# Editing a minibinder against bacterial transketolase

The target was a bacterial transketolase.

Target sequence: MAYATNKADIDDAIYALRLRLKILDLIRKAKSGHTAGSLSCIDFIYILYKHILQINQKYIHDPNRDRYIQSKGHAVEALYIVLSEMGYFDPQLLDTYLGFCSDFIGHVTKKVPGIEQSTGSLGHGLSLGAGIALSGQLNSQSYRVFVLLGDGEMTEGSVWEAALFSAHYKLSNLIAVVDRNRLQITDTTDILMKTEPLADKFTSFGWHVVEIDGHDITQLKTSLGSPPSYKDKPTVILMNTIKGSGISYMENDITWHHKVPTDEEYNLAVNEIKTKIQLMRA

Starting binder sequence: SNLVELAEDIVYYVVGNNVEQGDYDRARESFDNLHEIFRDYARDFNGSDEDIEELDRAFEELREEYLG

In silico complex, binder last:
Amino acid sequence: MAYATNKADIDDAIYALRLRLKILDLIRKAKSGHTAGSLSCIDFIYILYKHILQINQKYIHDPNRDRYIQSKGHAVEALYIVLSEMGYFDPQLLDTYLGFCSDFIGHVTKKVPGIEQSTGSLGHGLSLGAGIALSGQLNSQSYRVFVLLGDGEMTEGSVWEAALFSAHYKLSNLIAVVDRNRLQITDTTDILMKTEPLADKFTSFGWHVVEIDGHDITQLKTSLGSPPSYKDKPTVILMNTIKGSGISYMENDITWHHKVPTDEEYNLAVNEIKTKIQLMRA
Amino acid sequence: SNLVELAEDIVYYVVGNNVEQGDYDRARESFDNLHEIFRDYARDFNGSDEDIEELDRAFEELREEYLG
Repeated sequence: MAYATNKADIDDAIYALRLRLKILDLIRKAKSGHTAGSLSCIDFIYILYKHILQINQKYIHDPNRDRYIQSKGHAVEALYIVLSEMGYFDPQLLDTYLGFCSDFIGHVTKKVPGIEQSTGSLGHGLSLGAGIALSGQLNSQSYRVFVLLGDGEMTEGSVWEAALFSAHYKLSNLIAVVDRNRLQITDTTDILMKTEPLADKFTSFGWHVVEIDGHDITQLKTSLGSPPSYKDKPTVILMNTIKGSGISYMENDITWHHKVPTDEEYNLAVNEIKTKIQLMRA
Repeated sequence: SNLVELAEDIVYYVVGNNVEQGDYDRARESFDNLHEIFRDYARDFNGSDEDIEELDRAFEELREEYLG
């Protein structure tokens, strides 16, 4: 009974590990991409699409669908892989990634089936999400809006204006998710420390705040599947994540921000993931 | 300004989506509602008359862009 209760979470964790290999293979073949950034948020994006979003991949313009906005553009490969795995488009289209005339470019674009809006490398995704959430409330629609933000966006005044607006209009159907790499923040190699304490900032702006381990499948399912019952507040989920998560030699190594794995590095990652999966099944 | 940027993003998605679907009556209604919402928001946070004028100019430009 206890093993059966955990089996679905173990299966999802294993699947997310395999998605890491697909991300690396995509970047390796294209010889460009956002390696560490895609790995940090893949568990969240996978769980969101697999278990949380009320959407129909065969009717992707359903007006009642839940919406996802990826403001963190430096992780588009994770989104492409998840959308492909969920059946939004033929997986073979990813063979054209970064190729001539491909719709699959290095940032989020709505030309790809399943992507709601184009966002740049540091987009205005929270403001777009606020608009979608407000529209839903004005039209008495029950859909939710999820927005993934990178930690680099937290210094932008436009993000905080959208946060204040959202709380003022009580957008309880808006869920912001921040991909926060606490290890990079605490290393003091950058001025990113000036954005802490994020929980207190969002609380002061009128948001309900939830903090989780962004690589824990159970915490992802719990926080995303049953948002806190705080009426009249938007929710922010602060995900504590690891850049390069899942591949030991990529974790917390800033060279992997844009580094492309060699064939040898890719093969090392395959072997490490296989070992992790075997241990999880034992 | 941050408020004008917020308005541009929200109008782009809400009104632009109505226009793409060919629902021009809803596009006009949504636009007018958003303009009033943003004016009220600016007033609630002690926006000056100059701030309101800036917002109104931005909405005039957005109206031309999306609604002709």

All structures and binding outcomes described here came from computational prediction, and none was measured.

## F45Y

The edit F45Y was predicted to be harmless but brought no gain, so the starting design remained the parent sequence. In the binder's second helix, F45 lay against target L164 and H168. Tyrosine kept both contacts and added a hydrogen bond to that histidine, with no evident benefit.

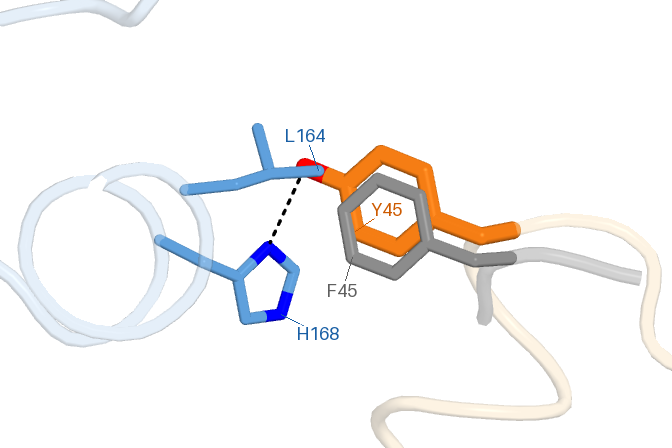
F45Y beside target L164 and H168, with the old side chain in gray, the new one in orange and target residues in blue. Here and below, any dashes link polar atoms that lie close in one sampled model; the discussion ignores those that don't recur across predictions.

## I10Y

The I10Y variant underperformed in silico and was dropped. I10, in the first helix, had rested against target G131 and F165, whereas the tyrosine variant could not be placed reliably. The larger ring was probably too bulky for a spot so close to the target's helices.

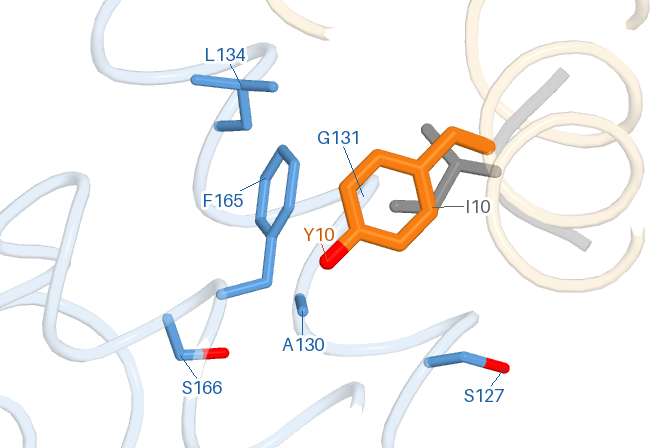
I10Y with target S127, A130, G131, L134, F165 and S166.

## G47Y

G47Y came out ahead in the prediction and entered the parent sequence. The glycine, in a binder loop, had made no lasting contact with the target. Tyrosine reached target E161 and formed a hydrogen bond, a plausible source of the gain because a hydroxyl pairs well with a carboxylate.

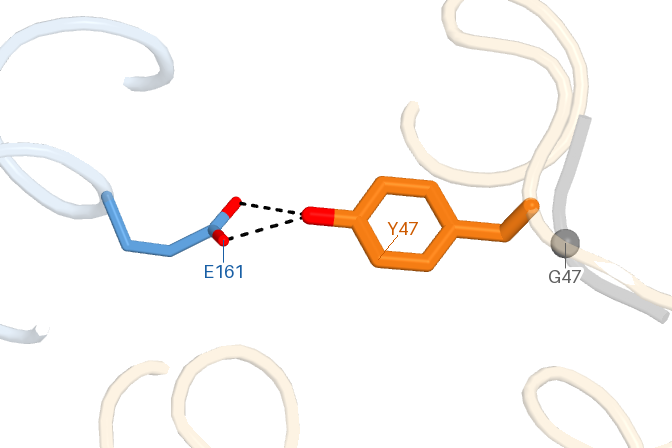
G47Y with target E161.

## L3Y

The predicted effect of L3Y was negative, and leucine stayed. Near the start of the first helix, L3 had only grazed target E161. Tyrosine pressed against it, and binder N2 gained contact with target S158, but binder Y41 lost contact with target L164. Accommodating the ring may have shifted more useful packing nearby.

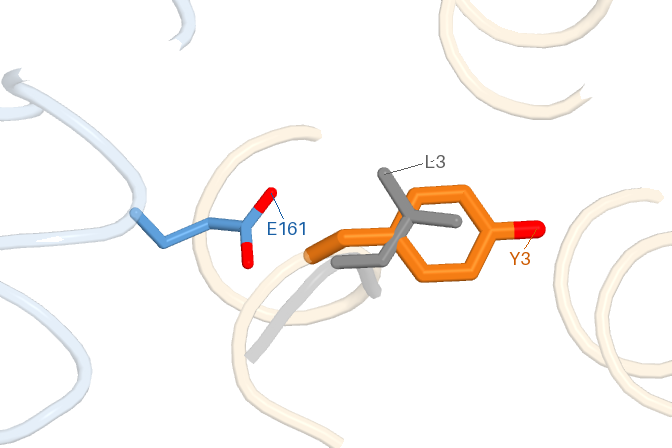
L3Y with target E161.

## N33Q

With N33Q, the variant ranked higher and became the parent sequence. N33, in the second helix, had no consistent partner on the target. Glutamine, one methylene longer, just brushed target L138. The added reach may have helped, although so light a contact hardly explained the result.

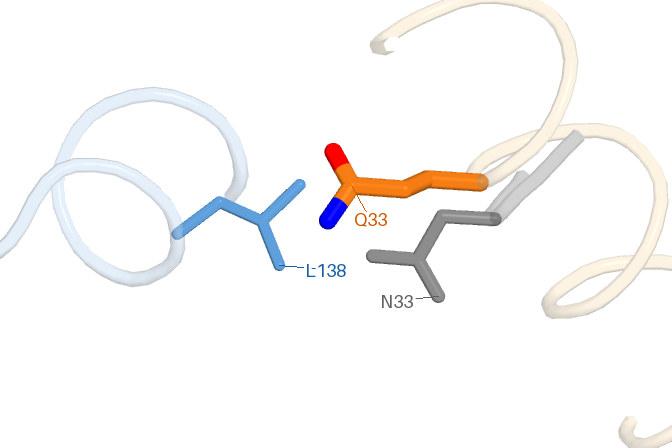
N33Q with target L138.

## Y41M

Y41M was predicted to be very harmful and was discarded. From the second helix, Y41 had hydrogen-bonded to target E161, packed against E161, L164, F165, H168 and Y169, and made a backbone hydrogen bond to the last of these. Methionine retained only the contact with target F165. A flexible chain apparently could not replace a broad ring with a polar tip.

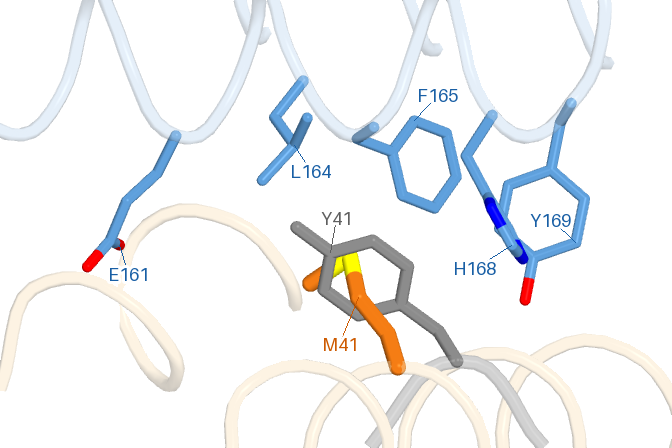
Y41M with target E161, L164, F165, H168 and Y169.

## N18Y

The N18Y variant outperformed the parent sequence in silico and replaced it. Asparagine at this first-helix position had not engaged the target steadily, while tyrosine formed a hydrogen bond to target N139. The longer side chain seemed to bridge a gap, outweighing the loss of packing between binder V14 and target G131.

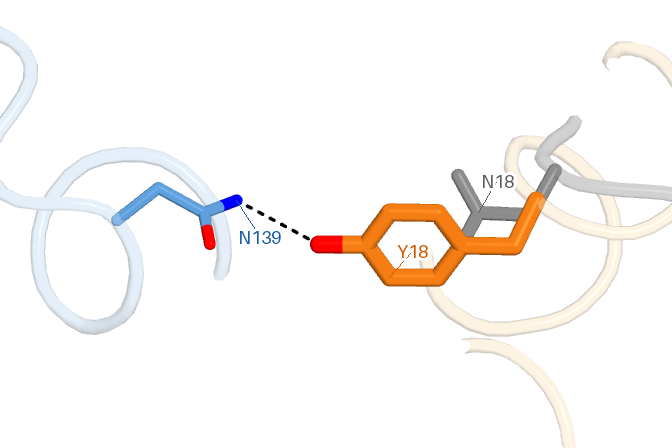
N18Y with target N139.

## Y41F

Y41F fell far behind in the prediction, so tyrosine was retained. Phenylalanine preserved the packing against target L164, F165, H168 and Y169, along with the backbone hydrogen bond, but lost both the hydrogen bond and the packing with target E161. Since the two side chains differ only by a hydroxyl, that group's bond to the glutamate was probably a major part of the tyrosine's value.

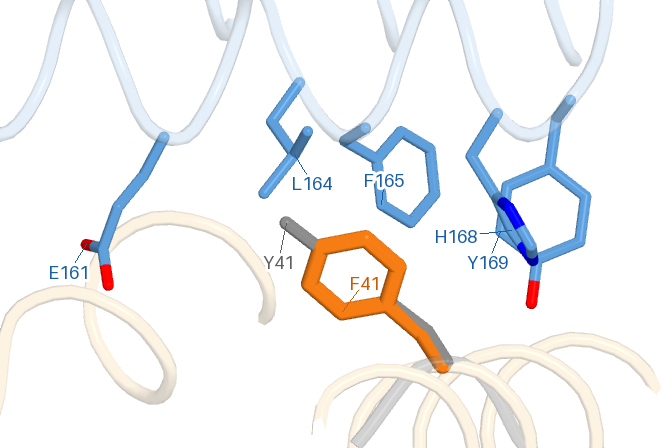
Y41F with target E161, L164, F165, H168 and Y169.

## I10R

I10R had a strongly negative predicted effect and was rejected. Isoleucine had fitted against target G131 and F165, but with arginine no dependable binding arrangement emerged. Together with I10Y, this suggested a snug, nonpolar site with little room for a large side chain, especially a charged one.

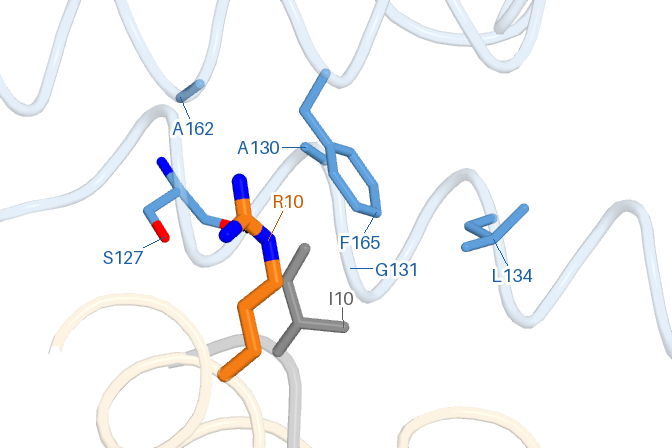
I10R with target S127, A130, G131, L134, A162 and F165.

## F38Y and Y41Q

The variant combining F38Y and Y41Q ranked far lower, and neither edit was kept. In the parent sequence, second-helix F38 touched target F165, while binder Y41 spanned the surrounding patch. The variant's position on the target was uncertain. Losing Y41 could have been enough, given the earlier edits there, so F38Y could not be judged separately.

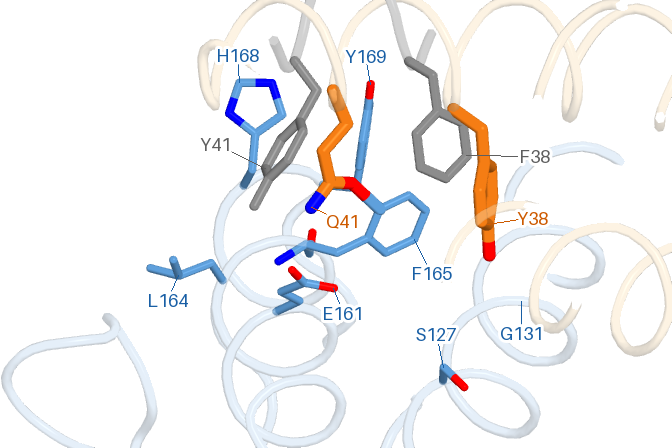
F38Y and Y41Q with target S127, G131, E161, L164, F165, H168 and Y169.

## N2D and Y18F

Together, N2D and Y18F underperformed in silico, leaving the parent sequence unchanged. At the start of the first helix, aspartate kept asparagine's contacts with target G157, S158 and E161, but put a negative charge beside that glutamate. Binder F18 lacked the hydroxyl that had bonded to target N139 and merely skimmed it. Charge repulsion, the missing bond or both may have been responsible.

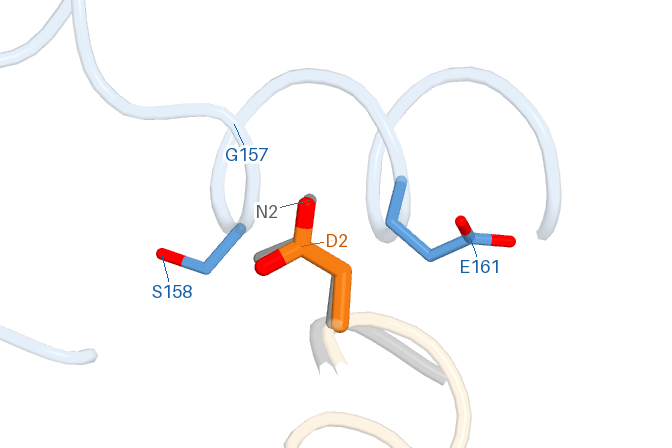
N2D with target G157, S158 and E161.

## F38W

F38W came out far behind in the prediction and was set aside. Tryptophan still met target F165, as phenylalanine had, but binder N2, D9 and Y12 lost their packing against target G157, S127 and L128, respectively. The larger ring may have wedged the first helix away from its preferred position.

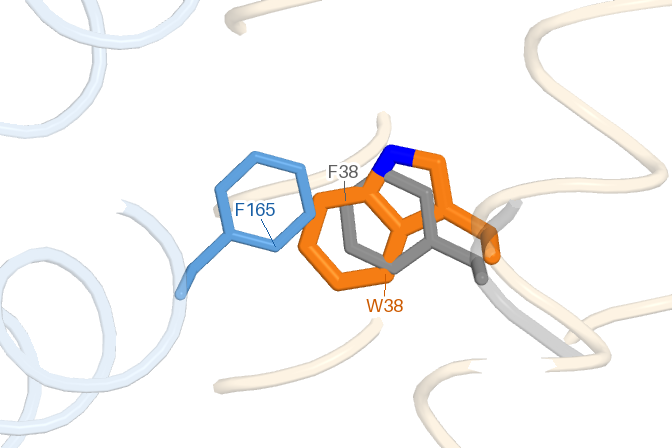
F38W with target F165.

## N2I and F38K

Pairing N2I with F38K was predicted to be highly harmful, and both were dropped. Binder N2 had contacted target G157, S158 and E161, and binder F38 had contacted target F165, but the variant gave no trustworthy model of the complex. One edit brought a hydrocarbon to a polar patch and the other a charge to a nonpolar contact, so either could have contributed.

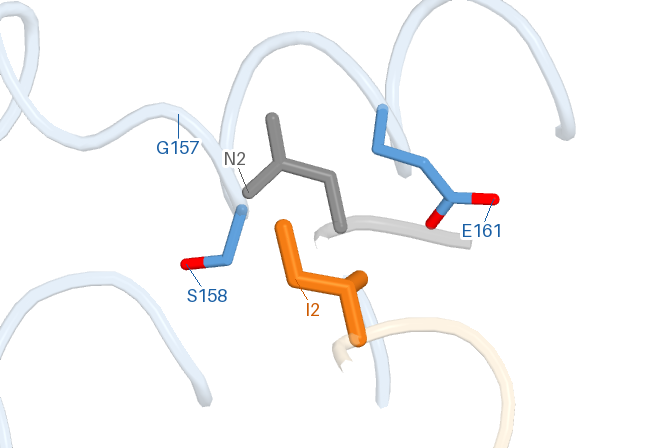
N2I with target G157, S158 and E161.

## V14I and F45M

The predicted effect of V14I with F45M was positive, and both joined the parent sequence. In the first helix, V14 had made only glancing contact with target G131 and S135, whereas the larger isoleucine settled against the serine. Binder M45 preserved the contacts with target L164 and H168. Fuller packing at position 14 or a more adaptable chain at 45 might have helped, but neither edit was tested alone.

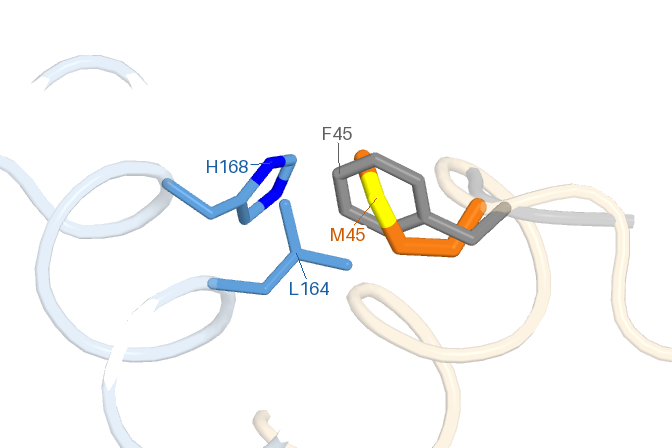
F45M with target L164 and H168.

## Y41F and Y66F

The variant carrying Y41F and Y66F greatly underperformed in silico and was not carried forward. Binder F41 again lay across the target's aromatic patch without the hydrogen bond to target E161. Position 66, in the binder's third helix, had no stable target contact with either side chain. Y41F was the likelier cause, having produced a large drop on its own.

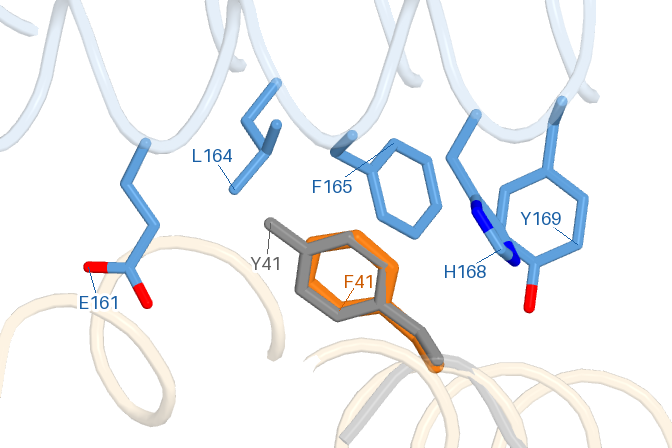
Y41F with target E161, L164, F165, H168 and Y169.

## M45I

M45I ranked much lower, and methionine stayed. Isoleucine failed to maintain the contacts with target L164 and H168, and nearby binder Y47 lost its hydrogen bond to target E161. Phenylalanine, tyrosine and methionine had all reached this patch, which suggested that the shorter, beta-branched isoleucine lacked the necessary reach or shape despite being hydrophobic.

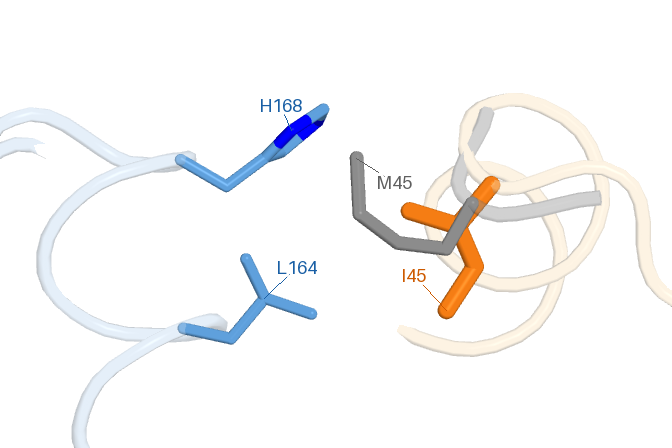
M45I with target L164 and H168.

## L6A and Y12R

For L6A with Y12R, the predicted effect was strongly negative, and the parent sequence stood. In the first helix, L6 had nestled among target S127, E161, A162 and F165, while alanine scarcely reached the serine. On the same helix, R12 gave up tyrosine's contact with target L128, and binder D9 lost its hydrogen bond to target S127. Both edits removed packing, so their shares of the loss could not be separated.

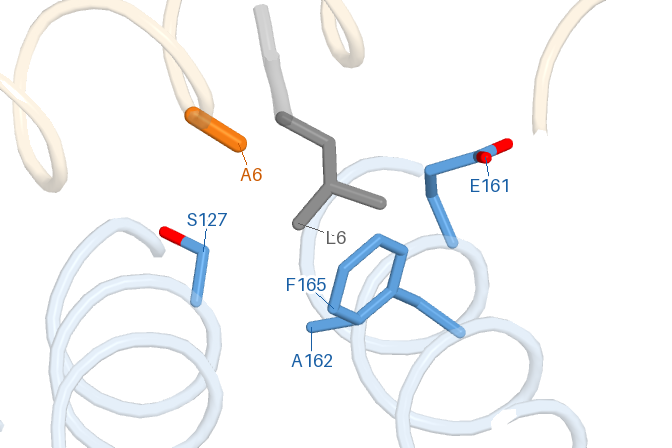
L6A with target S127, E161, A162 and F165.

## V14I, N18Y, N33Q, F45M and G47Y combined

The best design carried these five edits. It ranked far higher than the starting design, and its interface was predicted with confidence.

Final binder sequence: SNLVELAEDIVYYIVGNYVEQGDYDRARESFDQLHEIFRDYARDMNYSDEDIEELDRAFEELREEYLG

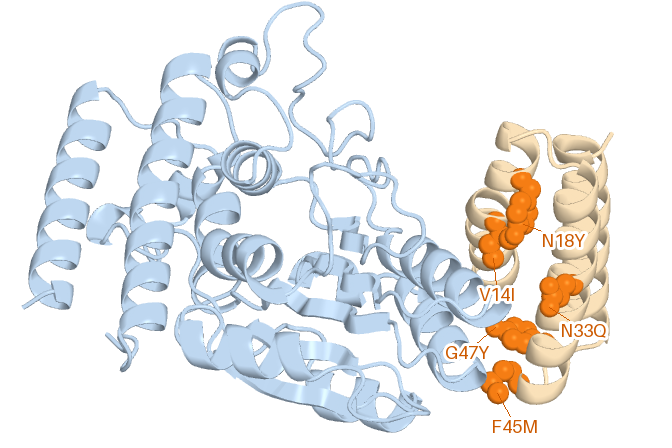
The final complex, with the target in pale blue, the binder in pale orange and side chains that differ from the start as orange spheres.

The predictions favored a binder that covered target F165 with closely fitted nonpolar side chains and offered hydrogen bonds to target E161. Binder Y41 did both, and every variant that replaced it fared far worse. Leucine at binder position 6, isoleucine at 10 and phenylalanine at 38 completed the packing, while tyrosine at 47 supplied another bond to the glutamate.

Around this core, binder D9 hydrogen-bonded to target H124 and S127, and binder D44 to target H168, although neither was varied. Binder Y12, Y13 and I14 lay along target L128, I132 and S135, and binder Q33 and I37 met target L138. The predictions favored a side chain at position 45 long enough to reach target L164 and H168. They also favored tyrosine at 18, though its bond to target N139 was not among the final model's contacts.

The changes to avoid, by these predictions, were bulk or charge at binder position 10, a larger ring at 38, loss of the tyrosine ring or hydroxyl at 41, and a short, branched chain at 45. Paired edits cautioned less directly against shrinking binder L6 or placing a charge at positions 2, 12 or 38.